# Changing a minibinder against a Rhodospirillales conserved domain protein

The target, a conserved domain protein from Rhodospirillales (possibly just one domain of it): MRTFTIADPEDGRLTRELGVLDLPGGGRLRIGTALLPAGARIPDAGASLHAGHELSVILSGRAETESGGEAAVIGGGMVSVIPAGEPHVAVVREEMRLVYFMLEPAS

The starting binder, an 80-residue minibinder: NSGNLSYEENVELIRKYAKSQKKFASRVVDFKSEEDKKAFFKKVDEIEEEYLKALEGKSNEEMRELVIEFVNKIYSLLPR

Predicted starting complex, target first:
Amino acid sequence: MRTFTIADPEDGRLTRELGVLDLPGGGRLRIGTALLPAGARIPDAGASLHAGHELSVILSGRAETESGGEAAVIGGGMVSVIPAGEPHVAVVREEMRLVYFMLEPAS
Amino acid sequence: NSGNLSYEENVELIRKYAKSQKKFASRVVDFKSEEDKKAFFKKVDEIEEEYLKALEGKSNEEMRELVIEFVNKIYSLLPR
């Protein structure tokens, strides 16, 4: 059993990597936290996308989102799932804390 | 996203993103007037049409790249 302690990003960073697990078959699981300030637009321009699937447990806060052609509001008590390569954008309304899990493919 | 989307599925995806971006903009952008909102929507529609035409005759990889490019372009229109 491996454990990771949840800790906020430091030094004004938006994210903090807690650990990386190598997976059977060559993929990786990145585990980290985010602290997203109220009023932030993420990203600053265009939309974000990642090569991996992104799962996030939202601990607190609130954001208006657009992902995969669906607009939604996310907040504390939710789990979000963003499939690999799905463009997304968020506007943070209340300071958001989350734990993310990035499932990266073997390549 | 999927590398196996047909032409018709990619058309549907572009239409879905264009529609959703207008909905998102309506929620997050403080338009000065209904006229400014309509002008923004028209610009999204013009870009949508451009990319729907660009999909014709493309490989699966090219279509995926065009969809990503389209999404980045329409979301770059959002004012701060």

The binder's first and third helices face a patch of strands and loops on the target. The strands supply acidic E64, E66 and E70 alongside nonpolar V89 and V91. The loops supply P87 and the small residues G46, A47, G68 and G69, which leave backbone atoms accessible.

All structures and outcomes here are computed, with nothing measured. Each variant is built on the best design so far, the baseline, and compared with it.

## F to L at position 24

The binder's F24, in helix 1, rests on the target's E64, T65, E66, V89 and V91. Does leucine here hurt or help binding?

Prediction: It hurts badly.

The variant has no reliable bound arrangement. Leucine is still hydrophobic, but it probably cannot cover these strands as the broad, flat ring does.

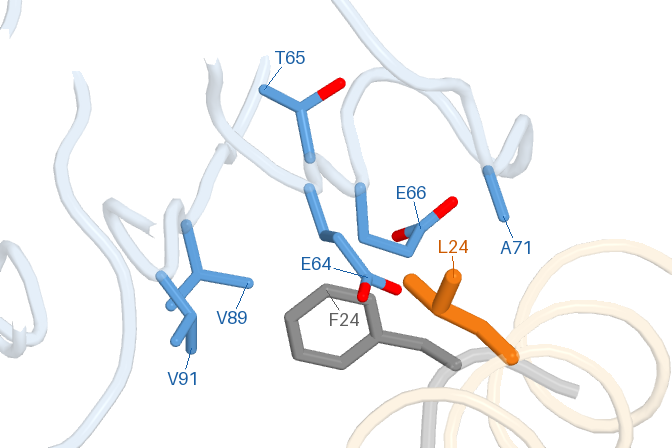
F to L at position 24, laid onto the earlier pose, with the old side chain gray, the new one orange and target residues, including E64, E66 and V89, blue. Here and below, any dashes link polar atoms that lie close in one sampled model; the description keeps to bonds found in a majority of the models.

## S to M at position 76

The binder's S76, in helix 3, only grazes the target's G46. Would methionine hold the target more firmly?

Prediction: No, about as firmly, so the baseline stays.

M76 lies against the target's A45 and G46, and the binder's Y75 picks up the target's A47. Extra contact at this edge apparently adds little.

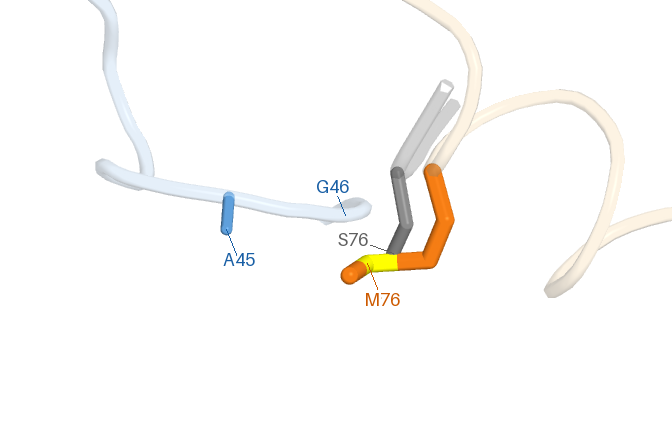
S to M at position 76, with the target's A45 and G46.

## K to L at position 16

The binder's K16, in helix 1, leans on the target's G69 and E70. True or false: leucine here changes binding very little?

Prediction: False; binding deteriorates sharply.

No convincing complex emerges. Leucine removes a positive charge beside an acidic residue, along with any side-chain hydrogen bonding, which may explain the loss.

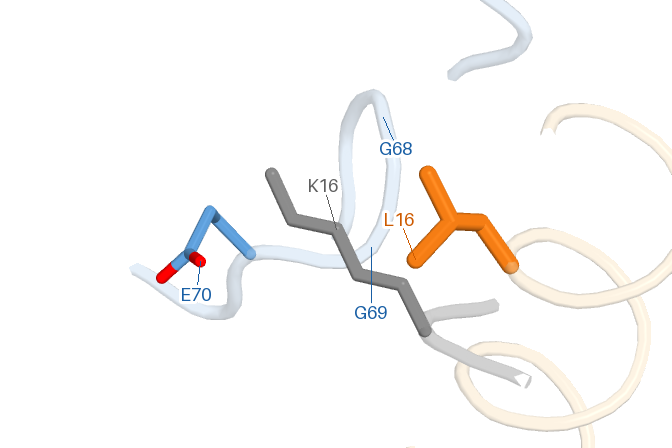
K to L at position 16, with the target's G68, G69 and E70.

## N to V at position 72

The binder's N72, in helix 3, hydrogen-bonds to the backbone of the target's A47. Would valine leave binding unaffected?

Prediction: No, binding would drop.

The binder's placement becomes uncertain. Valine's side chain cannot hydrogen-bond, so the target loop likely loses a polar partner.

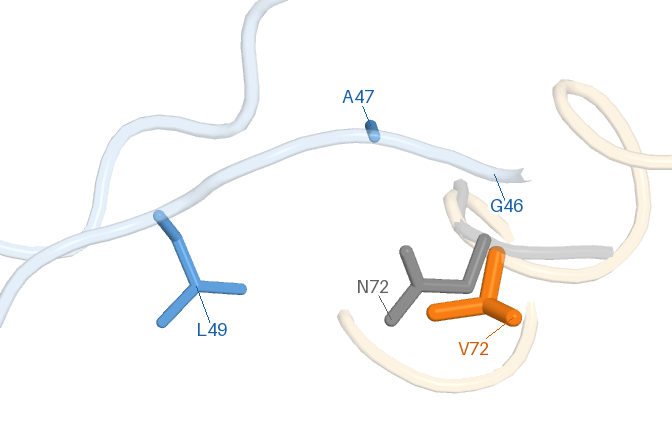
N to V at position 72, laid onto the earlier pose, with the target's G46, A47 and L49.

## S to D at position 20, K to M at position 23, Y to I at position 75

In helix 1, the binder's S20 hydrogen-bonds to the target's E66 and G69 backbone, while K23 brushes the target's A71. In helix 3, Y75 contacts the target's R41, G46, E66 and V89. What's the verdict on changing all three?

Prediction: Unfavourable, with much weaker binding.

The variant finds no dependable pose. Aspartate may repel the target's E66, and isoleucine lacks tyrosine's ring and hydroxyl, but the blame cannot be divided.

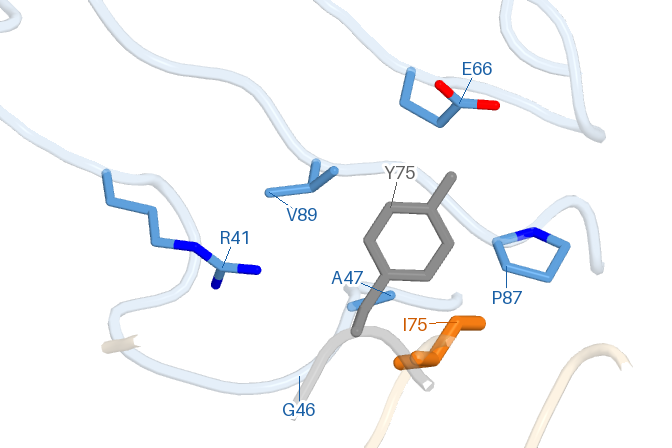
Y to I at position 75, with target residues including R41, G46, E66 and V89.

## Q to H at position 21

The binder's Q21, in helix 1, has no consistent contact with the target. Does histidine hurt or help binding?

Prediction: It helps, and this variant becomes the baseline.

H21 hydrogen-bonds to the target's E66, including through backbone. The binder's Y75 gives up its own hydrogen bond to E66 and settles against the target's A47 and H88. Histidine's ring can donate a hydrogen bond to a carboxylate, which plausibly suits this spot.

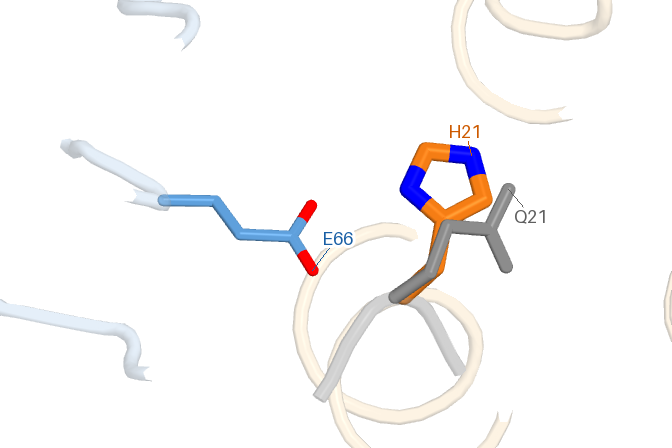
Q to H at position 21, with the target's E66.

## V to I at position 71

The binder's V71, in helix 3, sits against the target's P87. Would the slightly larger isoleucine hold the target more firmly?

Prediction: No, far less firmly.

I71 still meets P87, and the binder's L78 gains a backbone hydrogen bond to the target's R41. However, the binder's I68 leaves the target's L49, and N72 loses its bond to the target's A47. The added bulk may shift helix 3 in this setting.

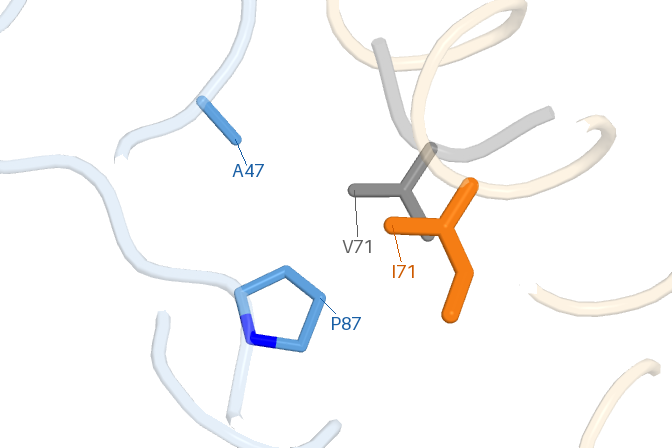
V to I at position 71, with the target's A47 and P87.

## K to E at position 16

In the current baseline, the binder's K16 forms a salt bridge with the target's E70, touches G69 and hydrogen-bonds to the G68 backbone. True or false: glutamate here changes binding very little?

Prediction: False; binding deteriorates greatly.

No trustworthy pose remains. Glutamate would face a like charge, but uncharged leucine also fares badly, so losing lysine's interactions probably matters even without repulsion.

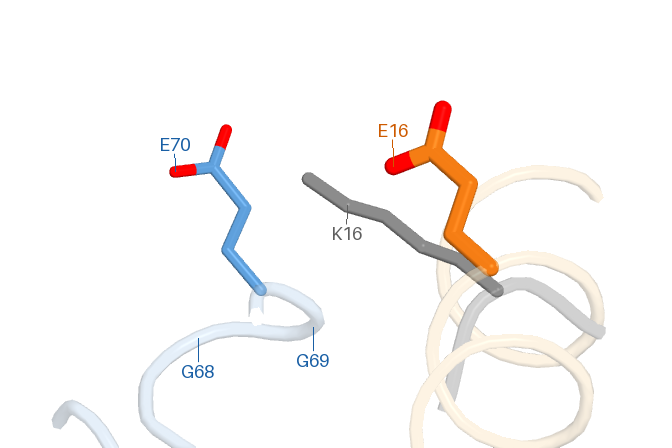
K to E at position 16, with the target's G68, G69 and E70.

## K to H at position 16, S to D at position 20, I to V at position 68

The binder's K16 pairs with the target's E70, S20 bonds to the target's E66 and G69, and I68, in helix 3, rests on the target's L49. Would these changes leave binding unaffected?

Prediction: No, binding would drop steeply.

The complex is again poorly defined. Histidine is shorter than lysine and mostly neutral, aspartate brings acid toward acid, and valine has less reach. Any of them could contribute.

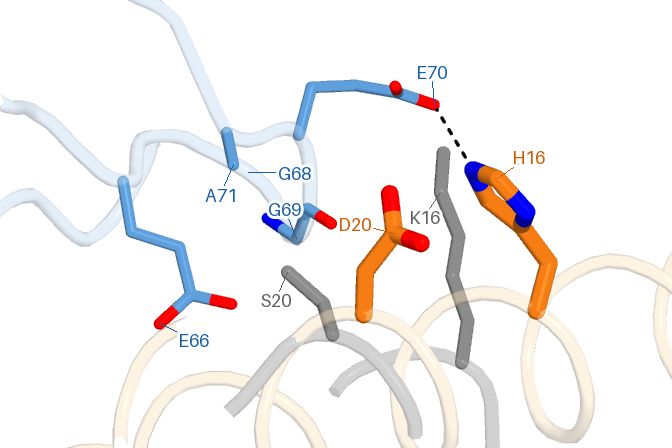
S to D at position 20 and K to H at position 16, with target residues including E66, G69 and E70.

## V to I at position 44, V to I at position 71, S to D at position 76

The binder's V44, in helix 2, makes no lasting target contact. V71 touches the target's P87, and S76 now hydrogen-bonds to the target's G46 backbone. What's the verdict on this combination?

Prediction: Favourable: binding improves, and all three changes enter the baseline.

I44 stays off the target, while I71 and D76 keep their predecessors' partners. In helix 1, Y17 gains a hydrogen bond to the target's G68 backbone, and H21 and R27 nestle against the target's E66 and E64, respectively.

Isoleucine at 71 fares badly alone, so its effect seems to depend on its company. The contacts do not reveal which change drives the gain.

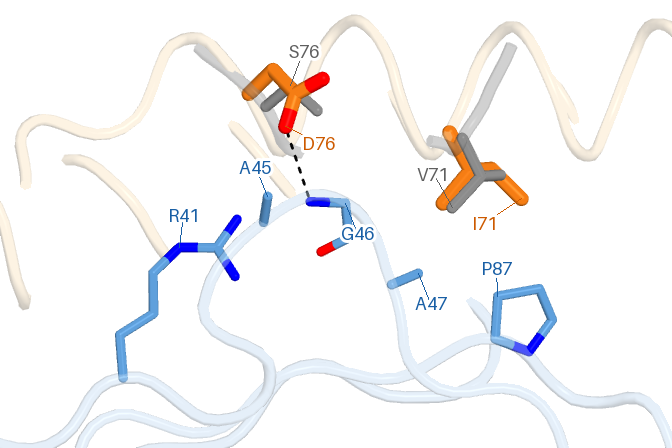
S to D at position 76 and V to I at position 71, with target residues including G46, A47 and P87.

## S to G at position 20

The binder's S20 hydrogen-bonds to the target's E66 and to the backbone of G69 and E70. Does glycine hurt or help binding?

Prediction: It helps, giving a new baseline.

G20 only skims the target's E66, G69 and A71, while the binder's K23 now rests on that alanine. Removing the side chain may let the helix sit more snugly, outweighing the lost hydrogen bonds. A preference for smallness also fits the aspartate variants, though both carry other changes.

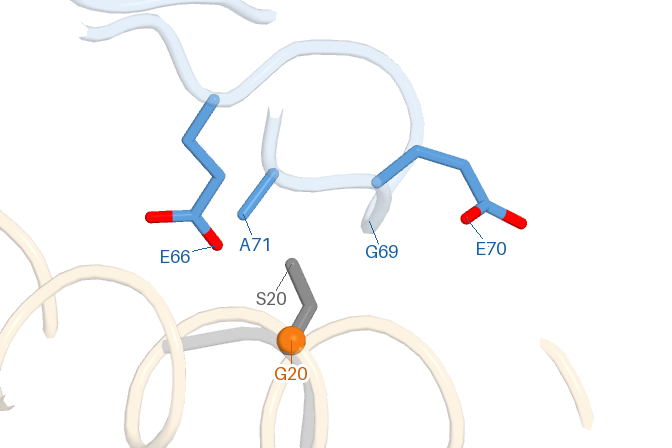
S to G at position 20, with the target's E66, G69, E70 and A71.

## K to R at position 16, F to N at position 24, D to W at position 76

The binder's K16 bridges to the target's E70, F24 covers the target's E64 to E66 and V89, and D76 bonds to the target's G46 backbone. Would these replacements hold the target more firmly?

Prediction: No, much less firmly.

No bound arrangement is credible. Asparagine is a suspect, given leucine's result at 24. Arginine keeps the charge in a different shape and tryptophan adds bulk, but none is tested alone.

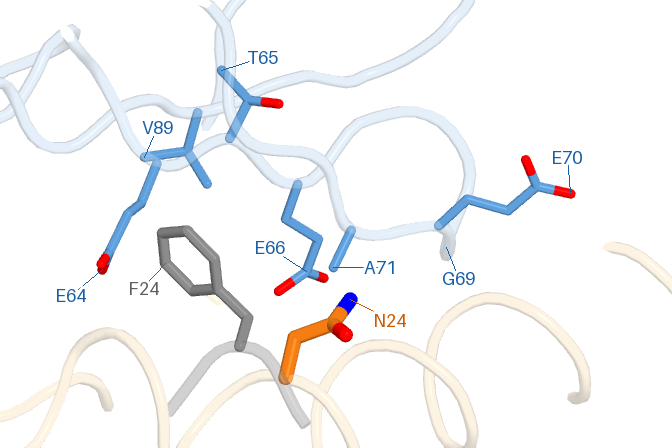
F to N at position 24, with target residues including E64, T65, E66 and V89.

## S to L at position 2

The binder's S2, in the loop before helix 1, has no regular target partner. True or false: leucine here changes binding very little?

Prediction: True, and the baseline stays.

L2 just reaches the target's G85. The binder's Y17 gains packing on the target's P87, while K23 loses the target's A71. This end of the chain is probably too peripheral to matter much.

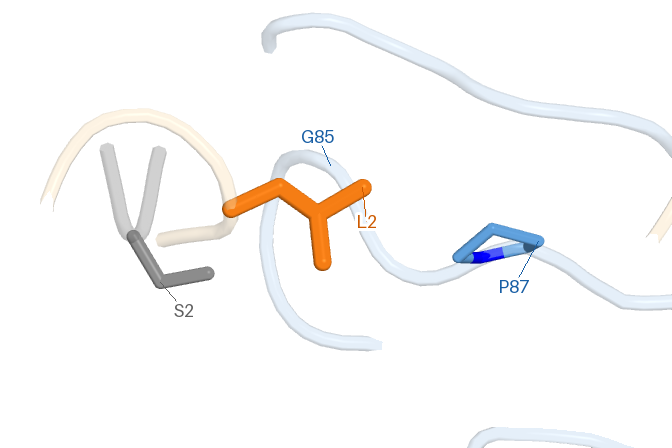
S to L at position 2, with the target's G85 and P87.

## Y to F at position 17, R to L at position 27, R to L at position 80

In helix 1, the binder's Y17 hydrogen-bonds to the backbone of the target's G68 and P87, while R27 forms a salt bridge with the target's E64 and a backbone hydrogen bond with R93. The binder's terminal R80 bonds to the target's D44 backbone. Would these changes leave binding unaffected?

Prediction: No, binding would fall a long way.

F17 lies against the target's G68, G69 and P87, but both leucines make only glancing contact. The polar links at all three positions disappear, which probably costs more than the modest new contacts elsewhere repay. Their individual shares are unknown.

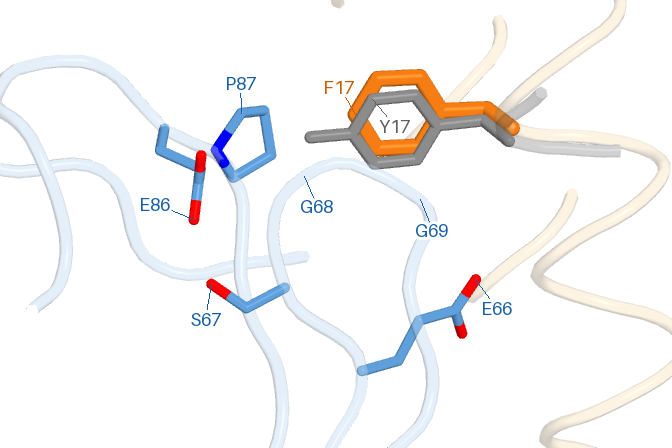
Y to F at position 17, with target residues including G68, G69 and P87.

## K to L at position 16, F to W at position 24, R to K at position 27

The binder's K16 and R27 pair with the target's E70 and E64, respectively, and F24 spreads across the target's strands. What's the verdict on replacing them together?

Prediction: Unfavourable, with far weaker binding.

The binder has no well-supported placement. Leucine at 16 already does this alone in the starting design, so the result says little about tryptophan at 24 or lysine at 27.

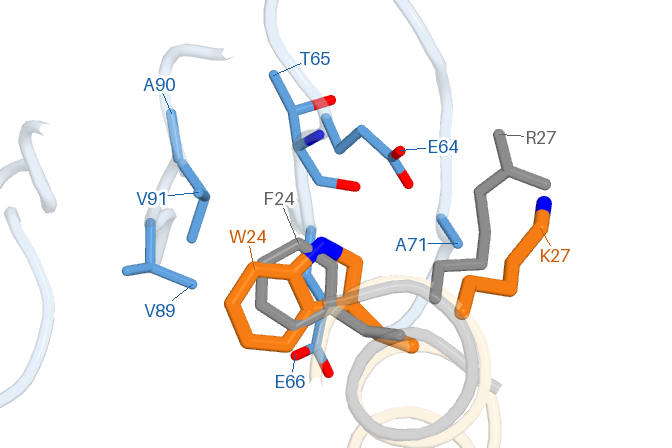
F to W at position 24 and R to K at position 27, with target residues including E64, E66, V89 and V91.

## N to A at position 10

The binder's N10, in helix 1, makes no persistent target contact. Does alanine hurt or help binding?

Prediction: Neither, so the baseline stays.

A10 also stays clear of the target, although the binder's Y17 gains packing on the target's P87. The position likely lies outside the working interface.

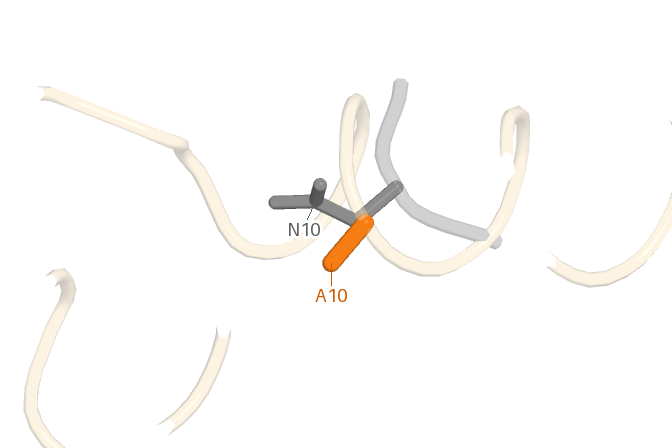
N to A at position 10, with no target residue close enough to draw.

## The final design

The best design overall is the baseline that emerges from S to G at position 20: NSGNLSYEENVELIRKYAKGHKKFASRVVDFKSEEDKKAFFKKIDEIEEEYLKALEGKSNEEMRELVIEFINKIYDLLPR

It also carries Q to H at position 21, V to I at positions 44 and 71, and S to D at position 76. Its modelled interface is confident, and its predicted binding is far better than the start's.

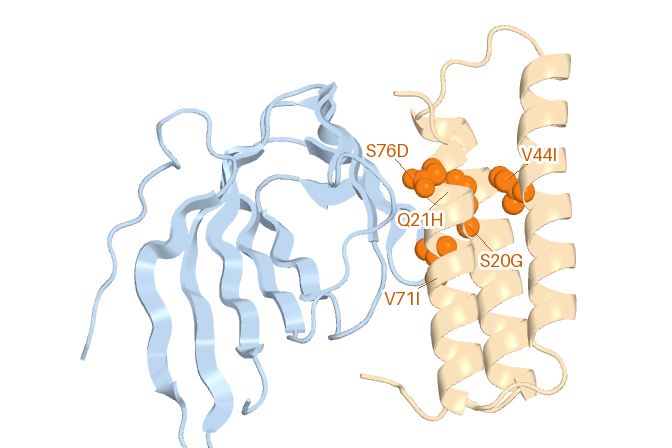
The final complex, with the target pale blue, the binder pale orange and side chains that differ from the start as orange spheres.

## What this target wants

Along helix 1, the predictions favor lysine at 16 for the target's E70 and G68, glycine at 20, histidine at 21 for the target's E66, and phenylalanine at 24 across the strands. Tyrosine at 17 and arginine at 27 supply polar links that look worth keeping, though they are only changed in combination.

Along helix 3, the predictions favor asparagine at 72, bonded to the target's A47 backbone. Y75 spans the target's loop and strands, while I68 and I71 offer nonpolar contact to the target's L49 and P87. Isoleucine at 71 is favored only alongside I44 and D76.

The predictions argue against leucine or glutamate at 16, leucine at 24 and valine at 72. More tentatively, they discourage aspartate at 20 and trading polar links for hydrophobic side chains. The substitutions tried at 2 and 10, and methionine at 76, offer no clear predicted gain.